Tuning a nanobody against a Tissierella Se/S carrier-like protein

The target was a putative Se/S carrier protein-like domain-containing protein from Tissierella, possibly just one domain of it: MNKEVYGVATYKSTHHTIQAEGVFKEKGINFRTIPTPREITVSCGLAIIFPIDDLPKVEEIIDSNEINIDSIYKYTKNGSNNKAEKLR

The starting binder was a 121-residue nanobody: QVQLVESGGGLVQAGGSLRLSCTASGYTSGITLMAWYRQAPGKERELVAAITREETAYYADSVKGRFTISRDNTKNTVSLQMDSLKPEDTAVYYCNALTRSGSLYSYYEFWGQGTQVTVSS

Structure prediction before any mutation:
Amino acid sequence: MNKEVYGVATYKSTHHTIQAEGVFKEKGINFRTIPTPREITVSCGLAIIFPIDDLPKVEEIIDSNEINIDSIYKYTKNGSNNKAEKLR
Amino acid sequence: QVQLVESGGGLVQAGGSLRLSCTASGYTSGITLMAWYRQAPGKERELVAAITREETAYYADSVKGRFTISRDNTKNTVSLQMDSLKPEDTAVYYCNALTRSGSLYSYYEFWGQGTQVTVSS
């Protein structure tokens, strides 16, 4: 059975999310800001969705301290049964 | 449809090494990301390593410096070289592949059957 899978970066505040948008844009990473999925228990209401293929690039940005990320999730949509799997 | 077949699991002493291999068949031209996950009894499955078509790799912190993921795009294989193995690495290891699903941010996901790795002290 095929499932749709997304990369989701979460932040402790909307300020950090907005800063990260600027960095993703500058680095040429395609992204979209979304409401944080309900399956993620972090309380900040905004998250960034990105192509999971870019996970290594996002890790490099985190390691260089250019963004203040909280966590990264693999978000799987399977009809009515969505799942968030924490990656870091 | 993509089919994934793992091999290379087994029993090894702590400090030893194993090499896992996974071969993809079917719609392999669409595969963008290949990965290894693992799941120990009573624990949630976790991502161990992932590698892009361009051979850029990601590693979980718990395996950095010990594990190496590699990919042969002509044979559609992904391998995981596991060195300095610890009892904590004992788990079923699953091969994973993603294909794009028509939008930039989503993928279809495929799993292998898993291969057991047991690290004894």
């Amino acid at each position: 059975m095929n499932k749709e899978v997304y990369g989701v970066a979460t932040y402790k505040s909307t300020h950090h999310t907005i800063q990260a948008e600027g960095v993703f844009k500058e680095k040429g990473i395609n992204f979209r800001t979304i409401p944080t999925p309900r399956e993620i228990t972090v309380s900040c209401g905004l998250a960034i969705i990105f192509p999971i293929d870019d996970l290594p690039k996002v890790e490099e940005i985190i390691d260089s301290n250019e963004i203040n990320i909280d966590s990264i999730y693999k978000y799987t949509k399977n009809g009515s049964n969505n799942k968030a799997e924490k990656l870091r | 449809q993509v089919q994934l077949v793992e091999s290379g699991g087994g029993l090894v002493q702590a400090g030893g090494s194993l090499r896992l291999s996974c071969t993809a068949s079917g719609y392999t031209s669409g595969i963008t990301l290949m990965a290894w996950y693992r799941q120990a009894p009573g624990k949630e499955r976790e991502l161990v390593a992932a590698i892009t078509r361009e051979e850029t790799a990601y590693y979980a912190d718990s395996v950095k410096g010990r594990f190496t993921i590699s990919r042969d795009n002509t044979k559609n294989t992904v391998s995981l070289q596991m060195d300095s193995l610890k009892p904590e690495d004992t788990a079923v290891y699953y091969c994973n592949a993603l294909t794009r699903s028509g939008s930039l941010y989503s993928y279809y996901e495929f799993w292998g059957q898993g291969t057991q790795v047991t690290v004894s002290s």

The site combined a helical patch on the target (Ile52, Asp53, Leu55, Pro56, Glu59) with its N-terminal strand (Asn2 to Tyr6) and other strand residues, including Lys74, Glu85 and Leu87. The binder's CDR3 lay across the N-terminal strand and the start of the helix, CDR2 sat farther along the helix, and framework residues faced target Lys74 and Glu85.

All structures here were modelled, and every verdict on binding is a prediction drawn from them rather than a measurement. Numbering runs sequentially along each chain, not by an antibody scheme. Every swap was made in the binder, and the baseline means the best design at that point.

Mutant 1. After Tyr105→Gln in CDR3, the binder showed a predicted loss in affinity relative to the baseline. The tyrosine had rested against target Tyr6, Ile49, Phe50 and Pro51 and hydrogen-bonded to the backbone of Phe31. Glutamine retained only Tyr6 and Pro51, adding a backbone hydrogen bond with target Val5. That bond apparently could not replace the broad surface of a ring.

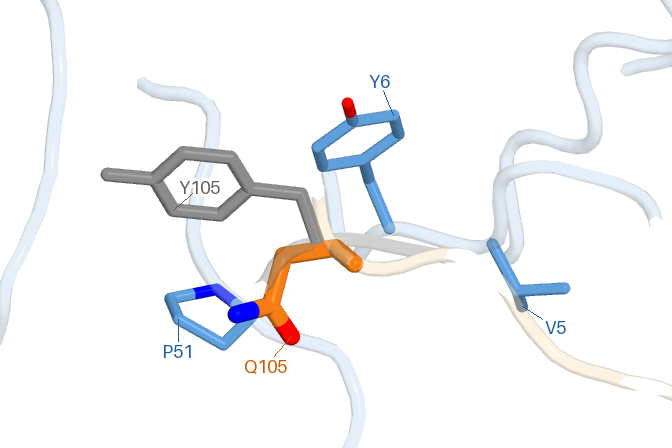
Tyr105→Gln near target Val5, Tyr6 and Pro51, with the old binder laid onto the new pose, the old side chain gray, the new one orange and target residues blue. The close-ups each come from a single predicted structure, whose polar contacts are dashed; some don't hold up in repeat predictions, and the text doesn't count them.

Mutant 2. The predicted effect of Leu98→Trp in CDR3 on binding was strongly negative. Leucine had made a nonpolar contact with target Ile52, whereas the mutant could not be placed reliably on the target. The bulky indole may have been too large for the space.

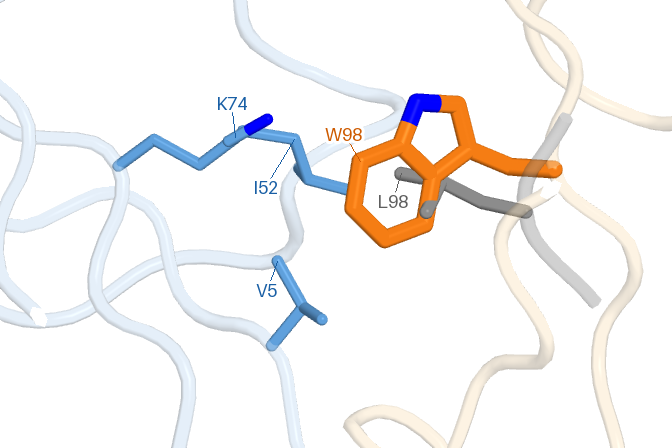
Leu98→Trp with target Val5, Ile52 and Lys74.

Mutant 3. As I read the prediction, Tyr107→Leu in CDR3 was a gain for binding. Leucine kept the tyrosine's contacts with target Pro51, Ile52 and Asp53, gave up its hydrogen bond to Asp53, and exchanged packing against Val5 for a backbone hydrogen bond. Salt bridges from binder Lys64 and Arg100 also disappeared, so the contacts did not fully explain the gain. This mutant became the baseline.

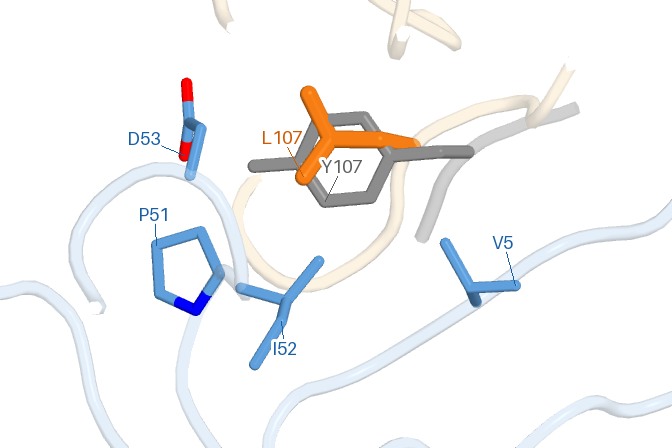
Tyr107→Leu with target Val5, Pro51, Ile52 and Asp53.

Mutant 4. Against the baseline, the Ser106→Arg mutant lost heavily on predicted affinity. This CDR3 serine had hydrogen-bonded to target Glu4 and touched Tyr6. Arginine formed a salt bridge with Glu4 but left Tyr6, and binder Leu107 lost contact with target Pro51. An exposed charge pair often repays little of the cost of shedding water, which may have applied here.

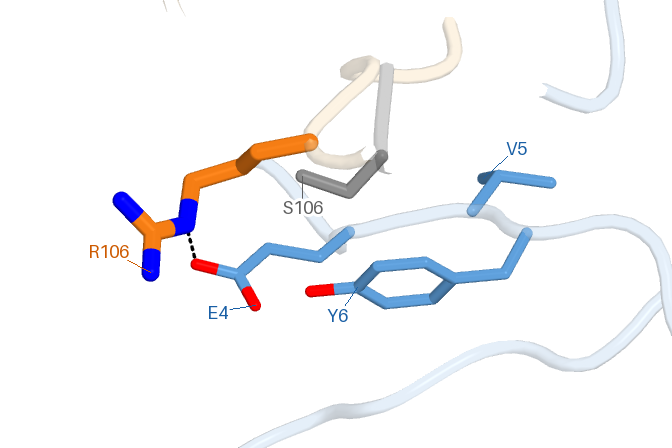
Ser106→Arg with target Glu4, Val5 and Tyr6.

Mutant 5. Binding-wise, the Leu104→Ile mutant was predicted to be essentially unchanged. This CDR3 leucine had leaned on target Asn30, while isoleucine only grazed Asn30 and Pro51. That loop contact seemed to matter little in this pose, and the swap was not kept.

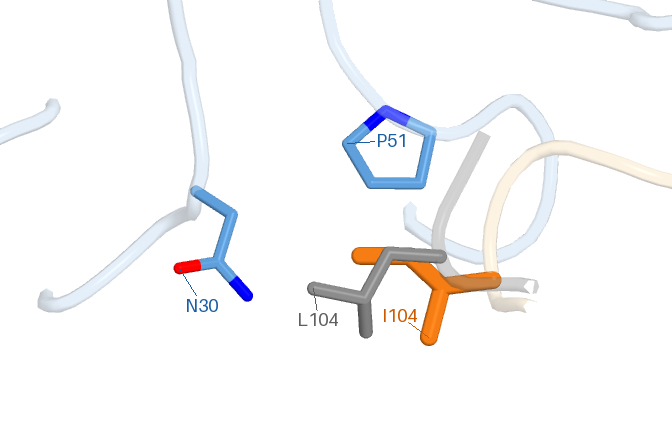
Leu104→Ile with target Asn30 and Pro51, the old binder overlaid on the new pose.

Mutant 6. With Tyr58→Phe in CDR2 and Leu107→Ile and Phe110→Leu in CDR3, predicted engagement with the target faded. The pose shifted, and binder Phe58 traded target Pro56 for Leu87 and Arg88. Binder Ile107 paired its backbone with target Lys3 and touched Val5 but left Pro51, Ile52 and Asp53, while position 110 lost target Asn2. No single swap could be blamed.

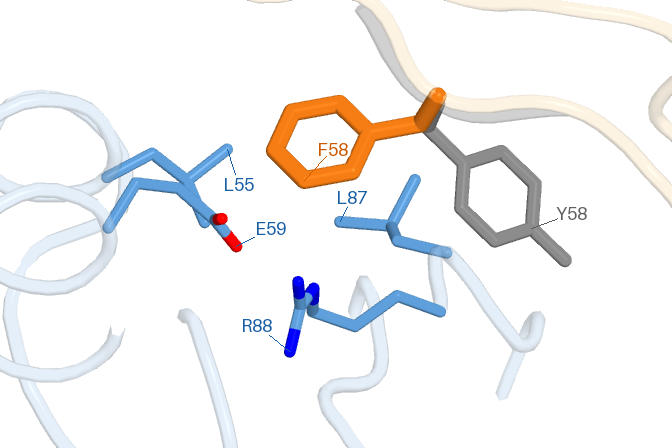
Tyr58→Phe with target Leu55, Glu59, Leu87 and Arg88, the old binder overlaid on the new pose.

Mutant 7. After Tyr105→Asn, the binder showed a large loss in computed affinity. In this baseline the tyrosine had spanned target Tyr6, Asn30, Phe31 and Arg32, whereas asparagine merely brushed Asn30. Binder Glu109 also lost its backbone hydrogen bond with target Lys3. A short polar side chain presumably could not cover the patch.

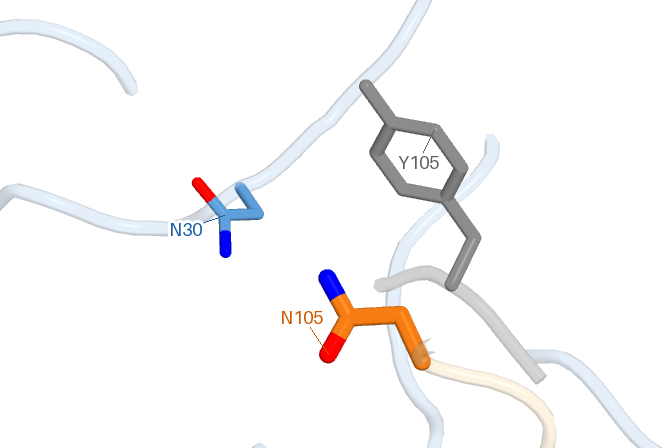
Tyr105→Asn with target Asn30, the old binder overlaid on the new pose.

Mutant 8. The modelled effect of Tyr105→Gly on binding was negative. The ring's packing vanished, the pose shifted, and glycine only skimmed the target strand from Lys3 to Tyr6. As with glutamine and asparagine, the likely cause was lost aromatic surface, although the contacts did not establish why glycine fared less badly than asparagine.

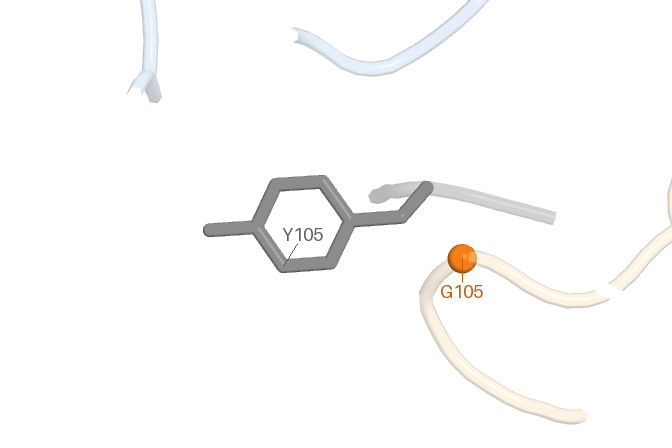
Tyr105→Gly, the old binder overlaid on the new pose, with no target residue near enough to draw.

Mutant 9. The way I saw it, Ser106→Met was a predicted gain for binding. Methionine gave up serine's hydrogen bond to target Glu4 and contact with Tyr6, and lay along Asn2, Lys3 and Glu4. Its flexible, uncharged chain plausibly suited that strand. The binder also shifted: its Tyr37 hydrogen-bonded to target Glu85, its Thr52 met target Leu55, and its Thr32 and Leu33 lost packing against the helix. The swap joined Leu107 in the baseline.

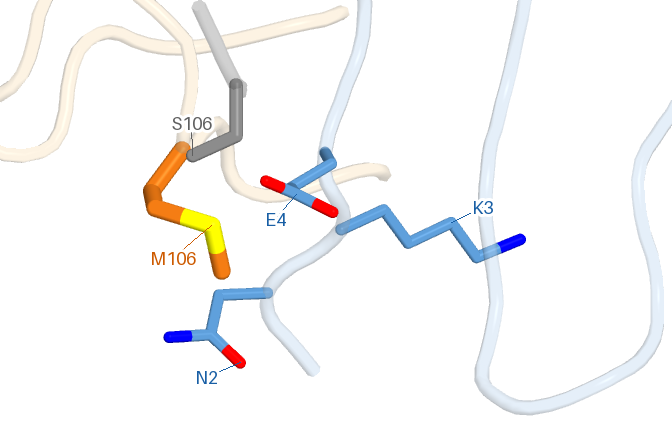
Ser106→Met with target Asn2, Lys3 and Glu4, the old binder overlaid on the new pose.

Mutant 10. Against this new baseline, the Leu104→Ile mutant lost on predicted affinity. Leucine now reached both target Asn30 and Pro51, but isoleucine held only Asn30, and binder Glu109 lost a backbone hydrogen bond with target Met1. A previously neutral swap had become costly, perhaps because the new pose asked more of this side chain.

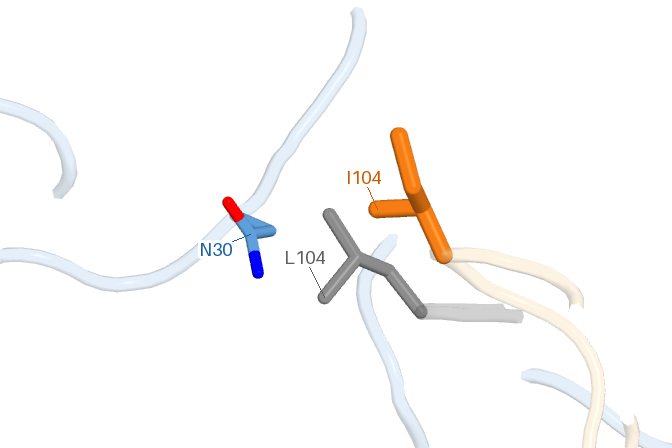
Leu104→Ile with target Asn30, the old binder overlaid on the new pose.

Mutant 11. Binding-wise, the Thr32→Val mutant in CDR1 was computed to be about unchanged. Replacing a hydroxyl with a methyl removed a hydrogen bond to target Asp53 and added packing against Ile52 and Asp53. The two effects seemed to cancel, and the baseline kept threonine.

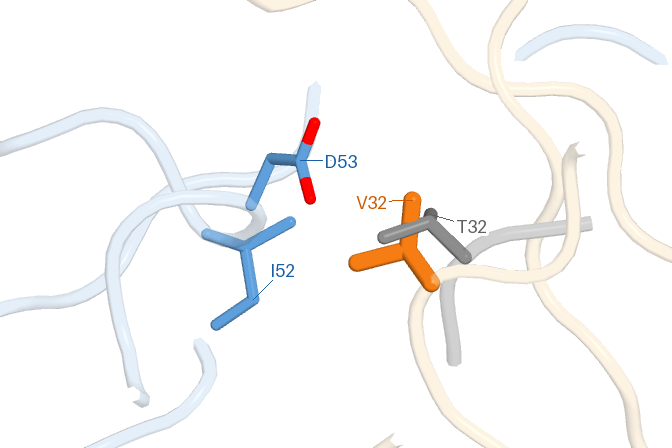
Thr32→Val with target Ile52 and Asp53.

Mutant 12. With Glu109→Ser in CDR3, predicted engagement with the target faded sharply. Glutamate had formed salt bridges with target Lys3 and Lys74, plus the backbone bond with Met1. The mutant had no dependable pose. Serine is short and neutral, so losing the partner for both lysines was the likely cause.

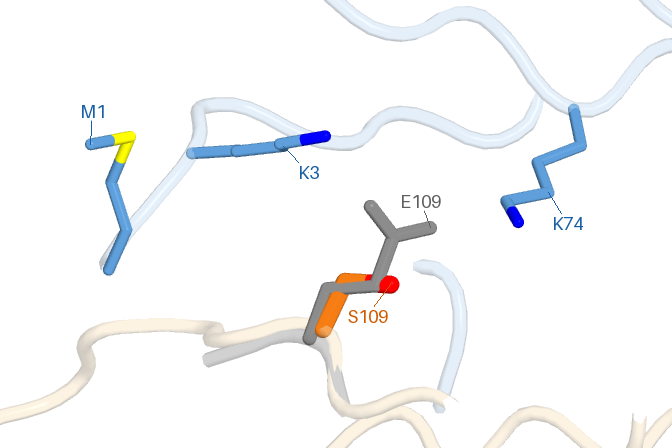
Glu109→Ser with target Met1, Lys3 and Lys74, the mutant overlaid on the earlier pose.

Mutant 13. After Leu33→Val, Tyr58→Asp and Tyr108→Leu, one in each CDR, the binder showed a large predicted loss in affinity. Binder Leu33 had made only glancing contacts, but Tyr58 had covered target Leu55, Glu59, Leu87 and Arg88, and Tyr108 had covered target Met1 and Asn2. No trustworthy pose emerged. Aspartate may have repelled target Glu59, but the three effects could not be separated.

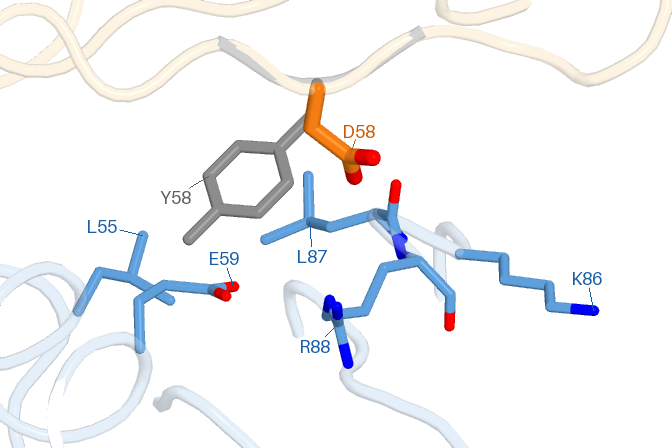
Tyr58→Asp with target Leu55, Glu59 and Lys86 to Arg88, the mutant overlaid on the earlier pose.

Mutant 14. The computed effect of Leu107→Ser on binding was negative. Leucine had paired its backbone with target Lys3 and pressed against Val5 and Ile52. Serine made only a backbone bond, now with Val5, suggesting that the nonpolar contact mattered. The pose also shifted: CDR1 regained its helix packing, while binder Tyr37 and Thr52 left target Glu85 and Leu55.

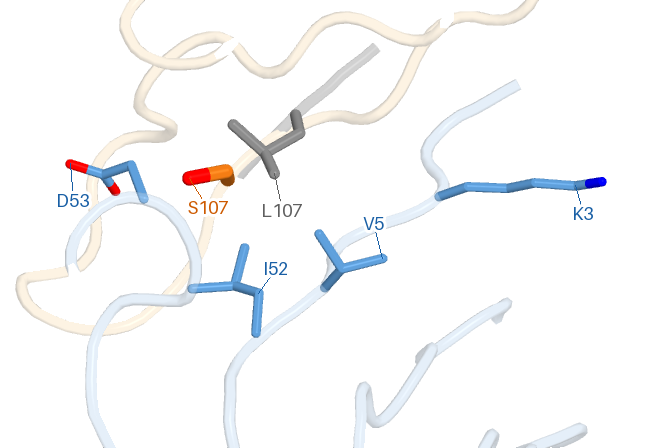
Leu107→Ser with target Lys3, Val5, Ile52 and Asp53.

Mutant 15. As I read the model, Leu98→Phe was a predicted loss for binding. Leucine had scarcely reached target Val5 and Lys74, whereas phenylalanine pressed against both and against Ile52. Yet the binder shifted, with the same trade of contacts as in mutant 14. Together with the tryptophan result, this suggested that bulk here disturbed the wider fit.

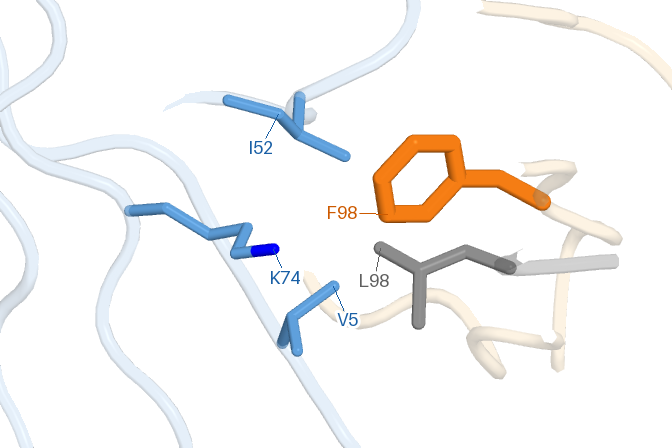
Leu98→Phe with target Val5, Ile52 and Lys74.

Mutant 16. Against the baseline, the mutant with Thr32→Lys and Leu33→Ile in CDR1 and Arg100→Ser in CDR3 lost heavily on predicted affinity. Target Asp53 had received a hydrogen bond from binder Thr32 and a salt bridge from binder Arg100, while Leu33 sat loosely nearby. Replacing both partners may have hurt, but with three swaps and no reliable pose, the cause stayed open.

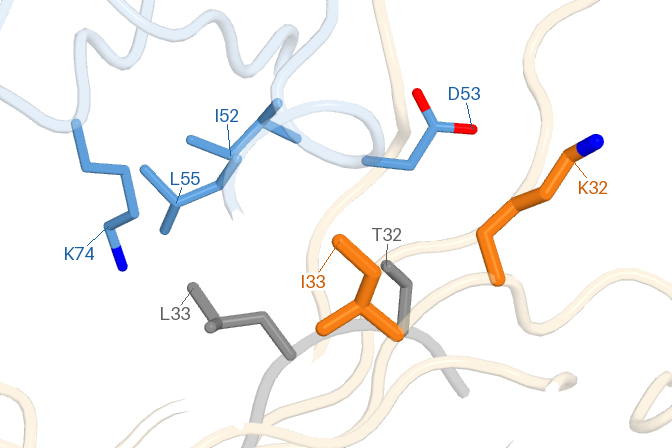
Leu33→Ile and Thr32→Lys with target Ile52, Asp53, Leu55 and Lys74.

Mutant 17. Binding-wise, the Tyr58→Asn mutant was predicted to be severely impaired. Tyrosine had bridged the target's helix (Leu55, Glu59) and C-terminal strand (Leu87, Arg88), with a hydrogen bond to Glu59. Asparagine hardly reached Leu55 and Glu59. This single swap pointed to the ring's reach and surface as important in their own right.

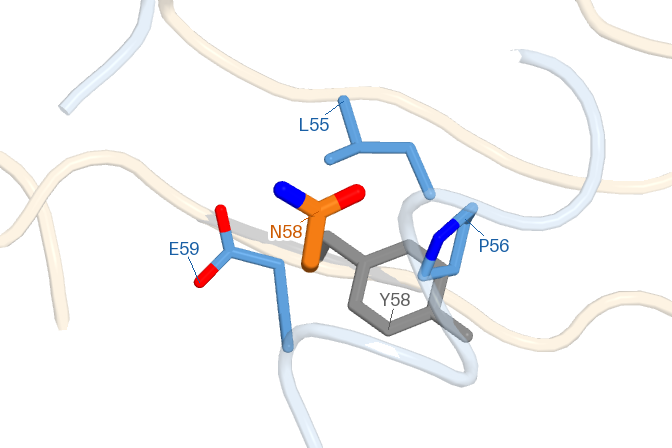
Tyr58→Asn with target Leu55, Pro56 and Glu59, the old binder overlaid on the new pose.

Mutant 18. With Tyr108→Val, modelled engagement with the target faded markedly. Tyrosine had covered target Met1 and Asn2, but valine reached only Asn2, and the pose again shifted as in mutant 14. The large ring may have helped hold CDR3 against the target's N-terminus.

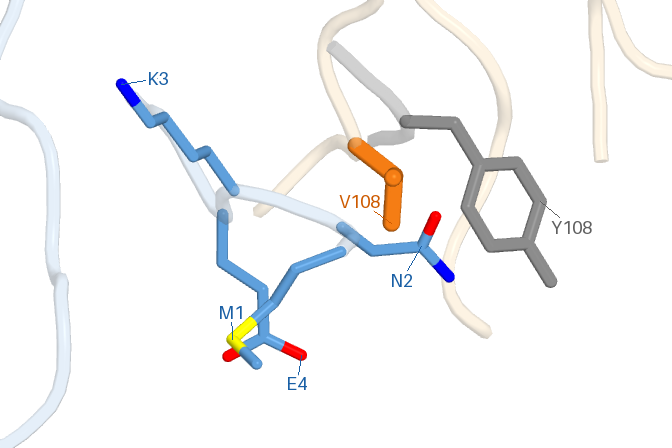
Tyr108→Val with target Met1, Asn2, Lys3 and Glu4.

Mutant 19. After Thr32→Val, Leu104→Ile and Leu107→Tyr, the binder showed a predicted gain in affinity over the baseline. Binder Val32 lost the hydrogen bond to target Asp53, and Ile104 kept target Asn30 and Pro51. Binder Tyr107 preserved leucine's contacts and added hydrogen bonds with target Asn2, the Asp53 side chain, and the backbone of Ile52 and Asp53. Tyrosine may have suited the pose seen with Met106 better than the original one, but no swap was isolated as the cause. All three were kept.

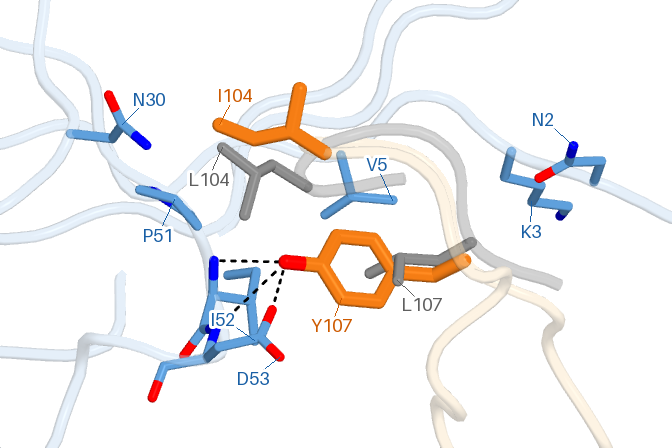
Leu107→Tyr and Leu104→Ile with target Asn2, Lys3, Val5, Asn30 and Pro51 to Asp53.

Mutant 19 was the best design overall, with a confidently modelled interface and far better predicted binding than the start. Since position 107 had returned to tyrosine, its net changes were Thr32→Val, Leu104→Ile and Ser106→Met.

Its sequence was: QVQLVESGGGLVQAGGSLRLSCTASGYTSGIVLMAWYRQAPGKERELVAAITREETAYYADSVKGRFTISRDNTKNTVSLQMDSLKPEDTAVYYCNALTRSGSIYMYYEFWGQGTQVTVSS

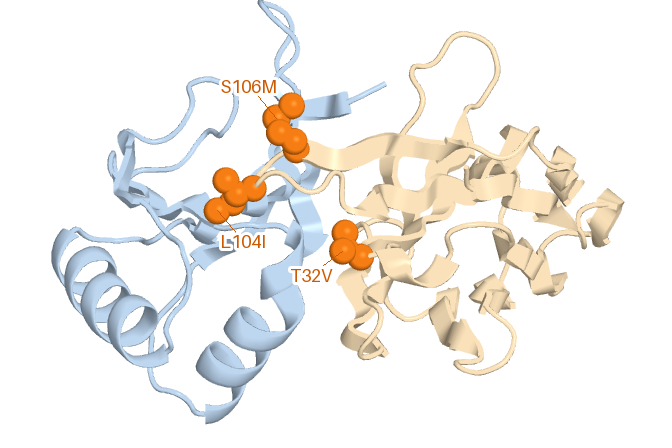
The whole final complex, with the target pale blue, the binder pale orange and side chains that differ from the start as orange spheres.

The predictions favored a binder whose CDR3 paired its backbone with the target's N-terminal strand and covered the surroundings with large side chains. That meant tyrosine at 105 against target Tyr6 and Pro51, methionine at 106 along target Asn2 to Glu4, tyrosine at 108 over target Met1 and Asn2, and glutamate at 109 between target Lys3 and Lys74. Position 107 did best with leucine or tyrosine reaching target Ile52, the choice apparently depending on its neighbours. In CDR2, the models favored tyrosine at 58 spanning helix and strand. Binder Arg100 and Tyr37 supplied further polar contacts, though neither was tested alone.

The predictions disfavored small or polar replacements for the tyrosines at binder positions 58, 105 and 108, serine at 107 or 109, arginine at 106 and aromatic bulk at 98. Conservative swaps at 32 and 104 could be accommodated, but the same swap at 104 fared differently on different baselines, so each preference is best read together with the pose in which it arose.